Designing a minibinder for a Streptomyces virginiae profilin family protein

The target is a profilin family protein from Streptomyces virginiae, or possibly one domain of it.

Target sequence: MVTPFETHAGTLEALAIGGVDGNLYGTSDRSSWLPSQAELRGIVTTLTKKEAEAQLVVQGERFVVVNRDDRQVVGKNSAKAILAVATAKIVLIARVDESSVKKTPQALAVLGRRASHYASNGY

Starting minibinder, 66 residues: EYTLEEYFDLFDLFIDRFLEFMIGGKFVTFYFNPDEVSIDYEFKNPDAESEEFKEIFEEIRREFLQ

In silico complex, binder last:
């Protein structure tokens, strides 16, 4: 039996929705989670770059990339993790607190399901 | 304090209804506040905000708050 916390994917501090074009489409925290155009484009570049370990900068904070493929990336620092999942047109970017970082696989599964939903609708 | 699943449970119908406005460089940013269960928006260029958009947003905001 899967425990309740495995179905909840960890504690979310903030969620942003951006475009692969670098435009910020939405955020759950207009005071502290406003990825810039350059930061959004950097996330998209990291998702598509094959050859180099990358770092991400989001909201002015640096994260070391600890896992990635063409559709998702996990970045971490001493206090936080970010999880990003992209479709052809959008990127979902979640910030989670360090105490929730070990729930990253469950959080990525949730983001991946939502990304798949948008992709099936053509986005 | 919310999980990702709880965030999407609260906002998924709003996001689905506004998905085409989010994409394609409409230059609108949506704000969703899970603590107040509220939504708002801001156009980067105020001239791009039409009365039609305002009416559609308010219709969806009422639906979202149900």

The target's site combines an exposed strand edge, around Tyr25 and Thr27, with a largely nonpolar surface that includes Leu12, Leu15, Ile17 and Tyr118. The starting binder pairs its first strand with that edge and lays its first helix across the surface.

Nothing here is measured in a lab: all structures and outcomes are computed predictions. Each variant makes swaps in the parent, meaning the best binder so far.

1. Problem: With L4I+G25S, does the binder become less sticky toward the target? Solution: No, it is predicted to be about equally sticky, and the parent stays. In the binder's first helix, Ile4 meets target Leu12, Ala107, Val110 and Leu111 just as the similarly sized leucine does. Binder Ser25, in a loop, only grazes target Asn23 and Tyr25.

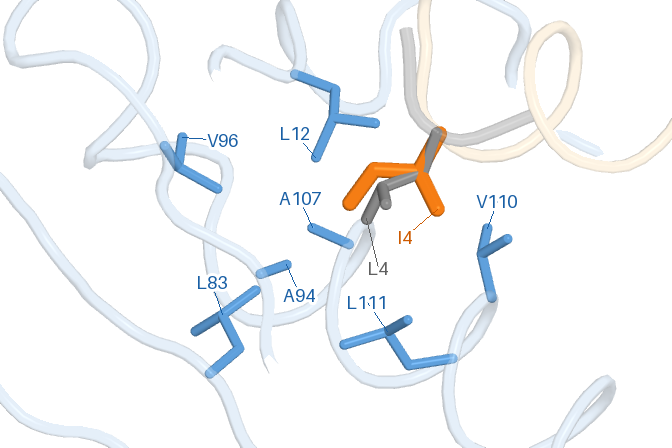
L4I is shown with the old side chain gray, the new one orange, and target residues including Leu12, Ala107, Val110 and Leu111 blue. Only one of the repeated predictions is pictured each time, with dashes for its possible hydrogen bonds; the description keeps to bonds found in a majority of the models.

2. Problem: Could F30Y+F32T boost affinity for the target? Solution: No, predicted binding falls sharply, and both swaps are dropped. Binder Phe30 and Phe32 make the backbone hydrogen bonds to target Tyr25 and Thr27. The variant cannot be placed reliably, so its contacts are unknown; more polar side chains may unsettle the pairing strand.

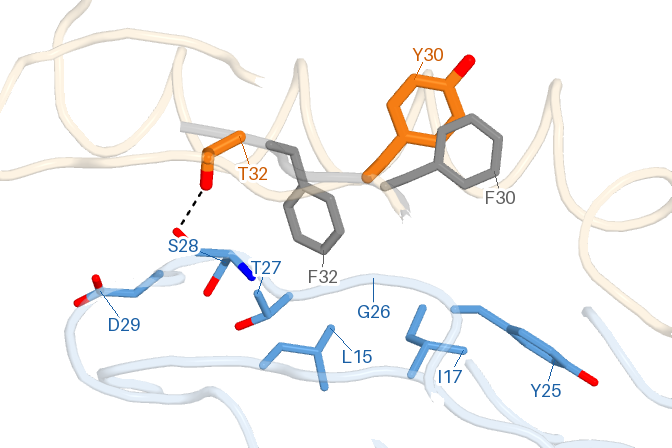
F30Y+F32T is shown with target Leu15, Ile17 and Tyr25 through Asp29.

3. Problem: Is the E5I+G24A variant going to bind the target worse? Solution: Yes, it is predicted to bind worse, so the parent stays. Binder Glu5 brushes target Val110 and Arg113, whereas Ile5 has no lasting contact, nor does either residue at binder position 24. The binder shifts and its Leu4 leaves target Val110, but the contacts offer no clear cause.

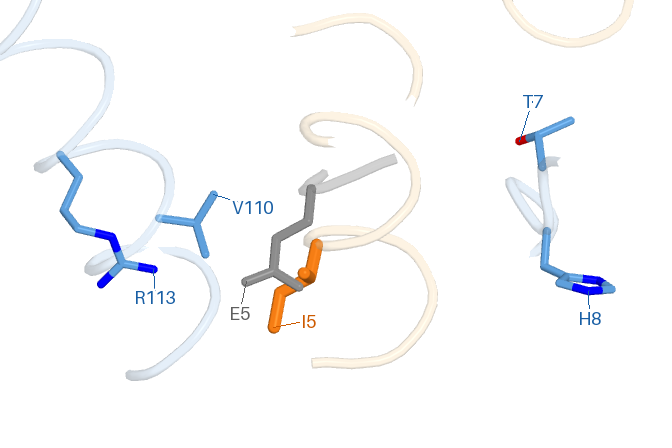
E5I is shown with target Thr7, His8, Val110 and Arg113.

4. Problem: Does I23V+F32Y bring about stronger binding than the parent's? Solution: No, modelled binding weakens, and neither swap is kept. The shorter binder Val23 retains target Tyr25 and Tyr123 but loses Lys89 and Ile90. Binder Tyr32 keeps the backbone bond to target Thr27 while its packing moves to Ser28, and binder Asp40 loses its salt bridge to target Arg30. Either swap could be responsible.

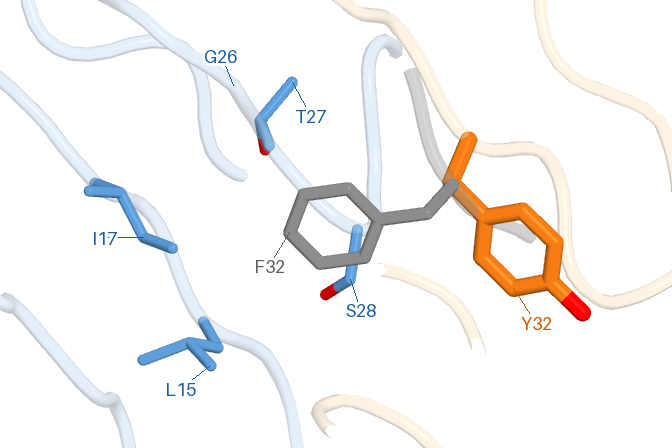
F32Y is shown with target Leu15, Ile17, Thr27 and Ser28.

5. Problem: Would D12L+F30I help or hurt the interaction? Solution: It is predicted to help greatly, and this variant becomes the parent. Binder Leu12 replaces a salt bridge to target Arg114 with packing against that residue, whose long side chain offers nonpolar surface. Binder Ile30 preserves the strand pairing. The binder repositions: its Phe8 gains target Leu12, Ala14 and Ser28, while its Leu4 leaves target Leu12, Ala107 and Val110. The new seating may explain the gain, though neither swap can be credited alone.

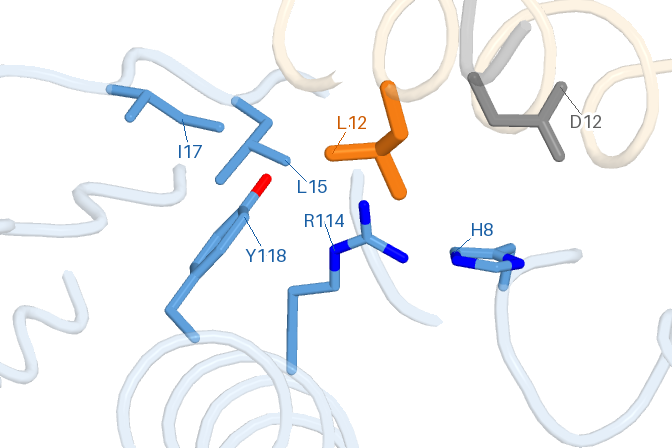
D12L is shown with target Leu15, Arg114 and Tyr118, the old binder laid onto the new pose.

6. Problem: With F8R+P34E, does the binder become less sticky? Solution: No, it is computed to be about as sticky, and the parent stays. Binder Arg8 trades phenylalanine's broad packing for contact with target Phe5 and a hydrogen bond to the target Glu13 backbone. In a binder loop, Glu34 adds a backbone hydrogen bond to target Asp29 but brings like charges together. Gains and losses may cancel.

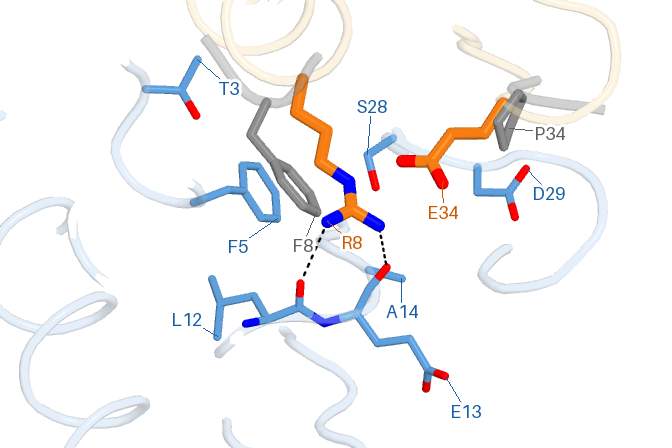
F8R+P34E is shown with target Phe5, Glu13, Ser28 and Asp29.

7. Problem: Could F8H+M22E boost affinity? Solution: No, it is expected to reduce binding, and is set aside. Binder His8 hydrogen-bonds to target Ser28 but lacks phenylalanine's contacts with target His8 and Leu15. Binder Glu22 gives up methionine's packing against target Tyr25 and only skims Tyr123. Lost nonpolar contact at either position is a plausible cause.

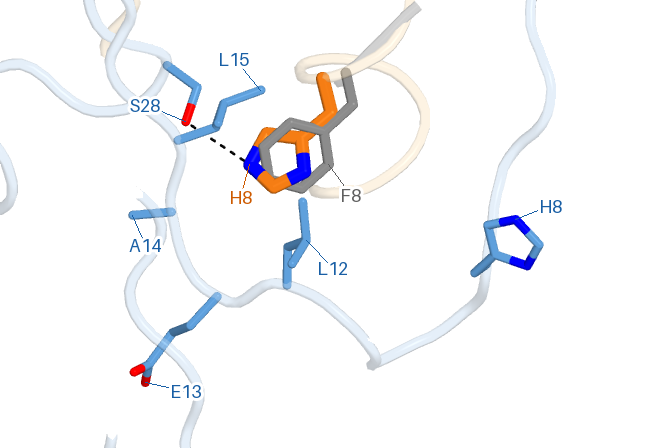
F8H is shown with target Leu12, Ala14, Leu15 and Ser28.

8. Problem: Is the M22F+E59K variant going to bind worse? Solution: No, it is predicted to bind better, and both swaps carry forward. Binder Phe22 rests against target Tyr25 as methionine does, and binder Ile15 and Leu19 now reach that ring too. Position 59, in the binder's second helix, has no stable target contact before or after. Closer packing around the tyrosine is the likelier explanation, although the charge reversal may contribute.

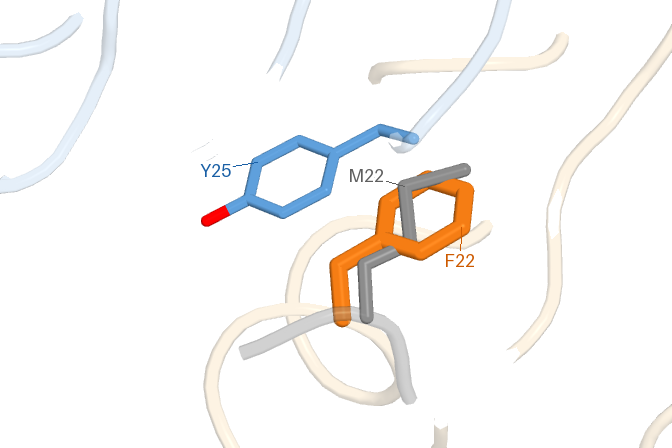
M22F is shown with target Tyr25.

9. Problem: Does D9N+F32L bring about stronger binding than the parent's? Solution: No, predicted binding roughly matches that of the parent, which stays. Binder position 9 makes only glancing contact with target Phe5 either way. Binder Leu32 keeps the backbone bonds to target Thr27 and Arg30 and the packing against Ser28, suggesting that a ring is unnecessary here.

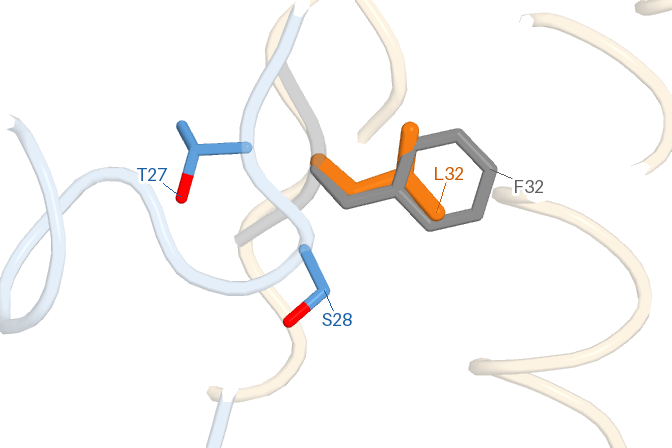
F32L is shown with target Thr27 and Ser28.

10. Problem: Would F11W+I23P help or hurt the interaction? Solution: It is predicted to hurt badly, and is discarded. Binder Trp11 covers the same target residues as phenylalanine and adds a hydrogen bond to the target Thr27 backbone. Binder Pro23 loses isoleucine's hold on target Tyr25 and Lys89 and scarcely reaches Tyr123, while binder Phe22 also leaves target Tyr25. Proline may distort the helix end, and tryptophan may be too bulky.

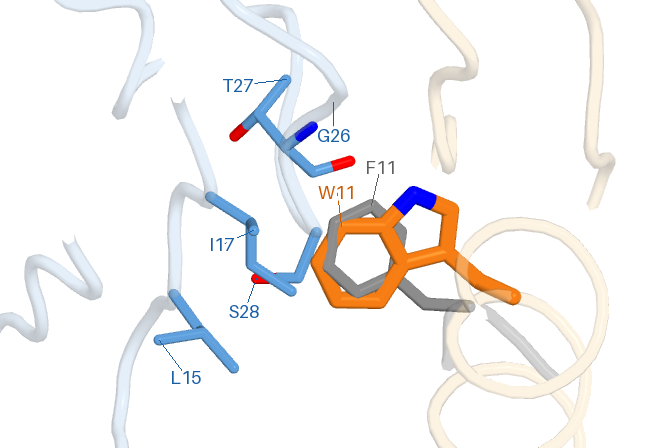
F11W is shown with target Leu15, Ile17 and Gly26 through Ser28.

11. Problem: With L12K+F32L, does the binder become less sticky? Solution: Yes, it is modelled as less sticky, so the parent stays. Binder Lys12 still lies against target Arg114 but loses leucine's contact with target Phe5. Binder Leu32 preserves its position's contacts and appears tolerated in variant 9, so suspicion falls on the lysine, which puts a positive charge beside an arginine.

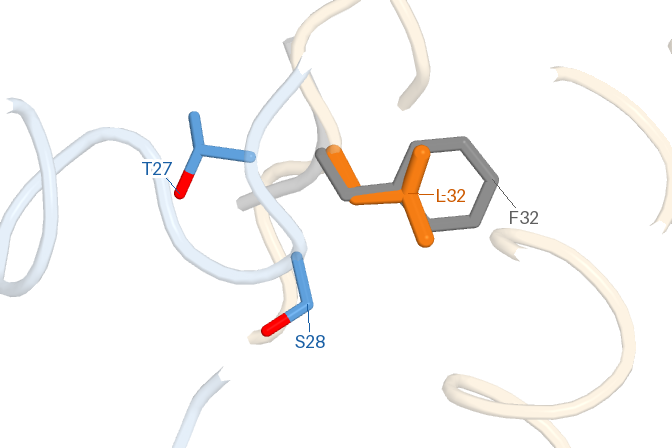
F32L is shown beside target Thr27 and Ser28.

12. Problem: Could F11Y+D16W boost affinity? Solution: No, expected binding drops steeply, and neither swap is kept. Binder Tyr11 hydrogen-bonds to the target backbone at Gly26 and Thr27 but stops packing against Ile17 and Ser28. Binder Trp16 reaches target His117, Tyr118, Asn121 and Tyr123, at the cost of aspartate's salt bridge to Arg114 and hydrogen bond to Tyr118. The binder shifts, and the new contacts apparently fail to repay those lost.

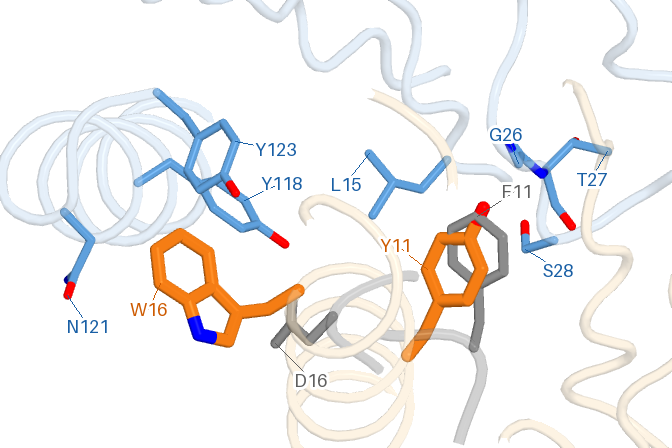
F11Y+D16W is shown with target Gly26, Thr27, Tyr118, Asn121 and Tyr123.

13. Problem: Is the F8Y+E20P variant going to bind worse? Solution: No, it is predicted to bind about equally, and the parent stays. Binder Tyr8 gives up packing against target Leu12, Glu13 and Leu15 for hydrogen bonds to the backbone of Glu13 and Ala14, perhaps an even trade. Binder Pro20 just brushes target Tyr123, where glutamate has no steady contact. The contacts do not explain why the helix tolerates this proline.

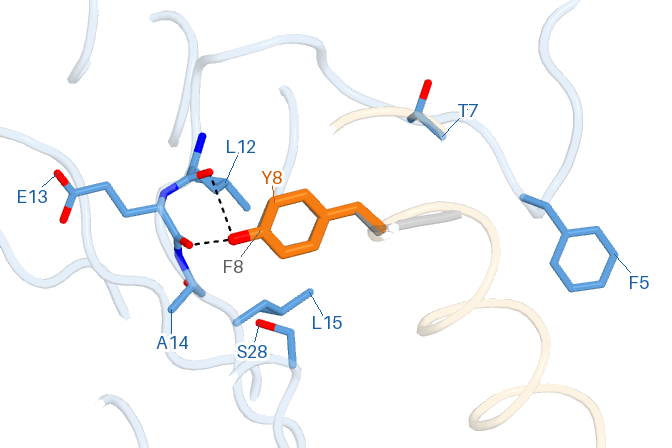
F8Y is shown with target Leu12 through Leu15 and Ser28.

14. Problem: Does F8M+D9N bring about stronger binding than the parent's? Solution: Yes, stronger binding is predicted, and this variant becomes the parent. Flexible binder Met8 keeps all of phenylalanine's partners and adds target Ala9. Binder Asn9 goes beyond aspartate's faint contacts, packing against target Phe5 and Glu6 and hydrogen-bonding to the latter's backbone. Binder Leu4 and Glu5 also engage this end of the target. Since D9N brings no gain in variant 9, it may need methionine beside it, but neither swap is tested alone.

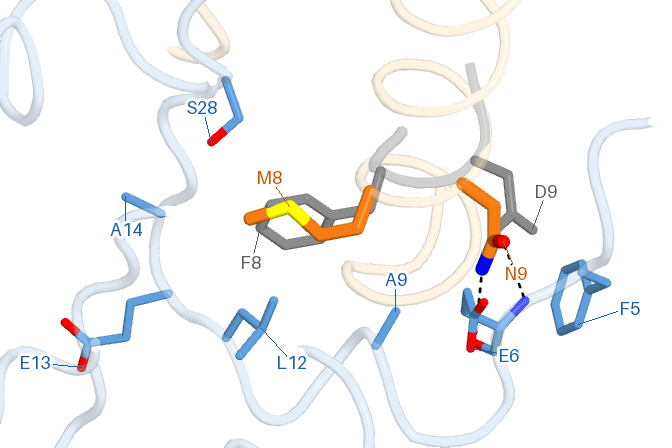
F8M+D9N is shown with target Phe5, Glu6, Ala9, Leu12 and Ala14.

15. Problem: Would F11W+F14M help or hurt the interaction? Solution: It is computed to hurt, so the parent stays. Binder Trp11 again keeps phenylalanine's partners and bonds to the target Thr27 backbone, while binder position 14 has no lasting target contact either way. Binder Leu4 loses target Gly10, and binder Glu5 loses target Phe5 and His8 while approaching the like-charged Glu6. The larger ring may displace the start of the helix, though an indirect effect of F14M is possible.

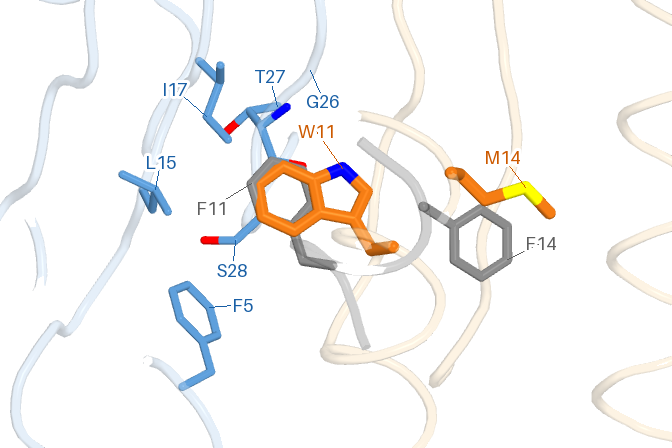
F11W+F14M is shown with target Phe5, Leu15, Ile17 and Thr27.

16. Problem: With F11Q+I15M, does the binder become less sticky? Solution: Yes, it is predicted to be far less sticky, and is dropped. In the parent, binder Phe11 and Ile15 together cover target Leu15, Ile17 and Tyr25 through Ser28. No trustworthy placement emerges for the variant, so the cause is uncertain, but polar glutamine probably suits this greasy patch poorly.

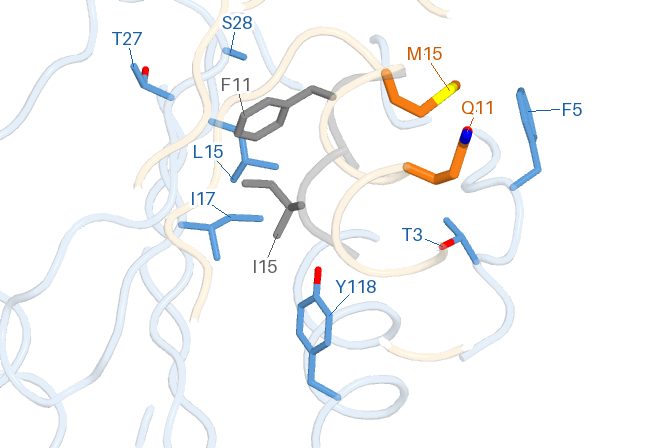
F11Q+I15M is shown with target Leu15, Ile17 and Thr27, the variant laid onto the parent's pose.

17. Problem: Could F11M+L19I boost affinity? Solution: No, predicted binding is much weaker, and the parent stays. Binder Met11 loses phenylalanine's contacts with target Ile17 and Gly26, and binder Ile19 loses leucine's with target Met1 and Tyr118. Contacts at the start of the binder helix also slip. Both swaps remain nonpolar, which suggests that shape matters as well as greasiness.

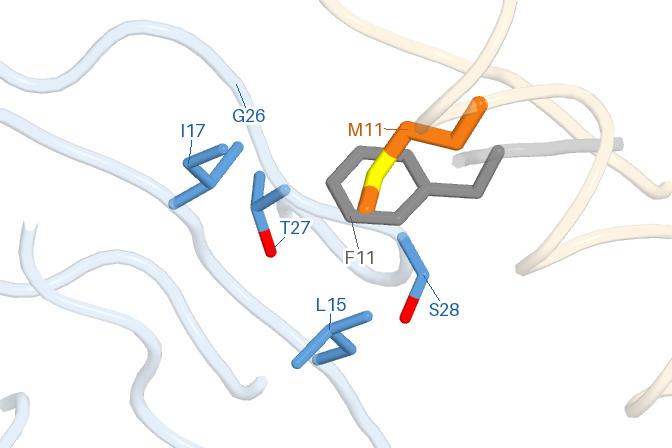
F11M is shown with target Leu15, Ile17 and Gly26 through Ser28.

The best design overall is variant 14, which carries F8M+D9N+D12L+M22F+F30I+E59K and is predicted to bind far better than the starting binder, with a confidently modelled interface.

Final sequence: EYTLEEYMNLFLLFIDRFLEFFIGGKFVTIYFNPDEVSIDYEFKNPDAESEEFKEIFEKIRREFLQ

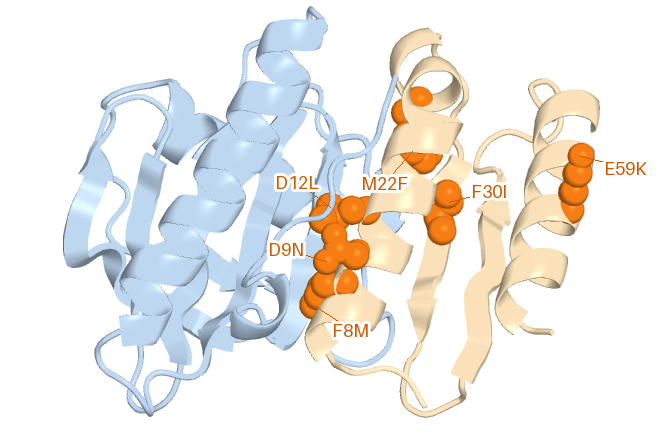
The whole final complex is shown with the target pale blue, the binder pale orange, and side chains that differ from the start as orange spheres.

The predictions favor a binder that pairs a strand with the target's edge and covers the neighboring surface with a mostly nonpolar helix face. Binder positions 30 and 32 supply backbone hydrogen bonds to target Tyr25, Thr27 and Arg30. Nonpolar side chains suit them: isoleucine at 30, and phenylalanine or apparently leucine at 32.

On the helix, the predictions favor binder Phe11 over target Leu15 and Ile17, with binder Ile15, Leu19, Phe22 and Ile23 gathered around target Tyr25. Target Arg114 takes packing from binder Leu12 and a salt bridge from binder Asp16. Binder Met8 and Asn9 together extend the interface along the target's amino-terminal segment, although binder position 8 also appears to accept phenylalanine, tyrosine or arginine.

Because the swaps come in pairs, the cautions are inferences. The strongest is against replacing binder Phe11, since every variant that does so is predicted to bind worse, even when it adds hydrogen bonds. The predictions also disfavor binders with lysine at 12, tryptophan at 16, isoleucine at 19, glutamate at 22, valine or proline at 23, or hydroxyl-bearing side chains at 30 and 32.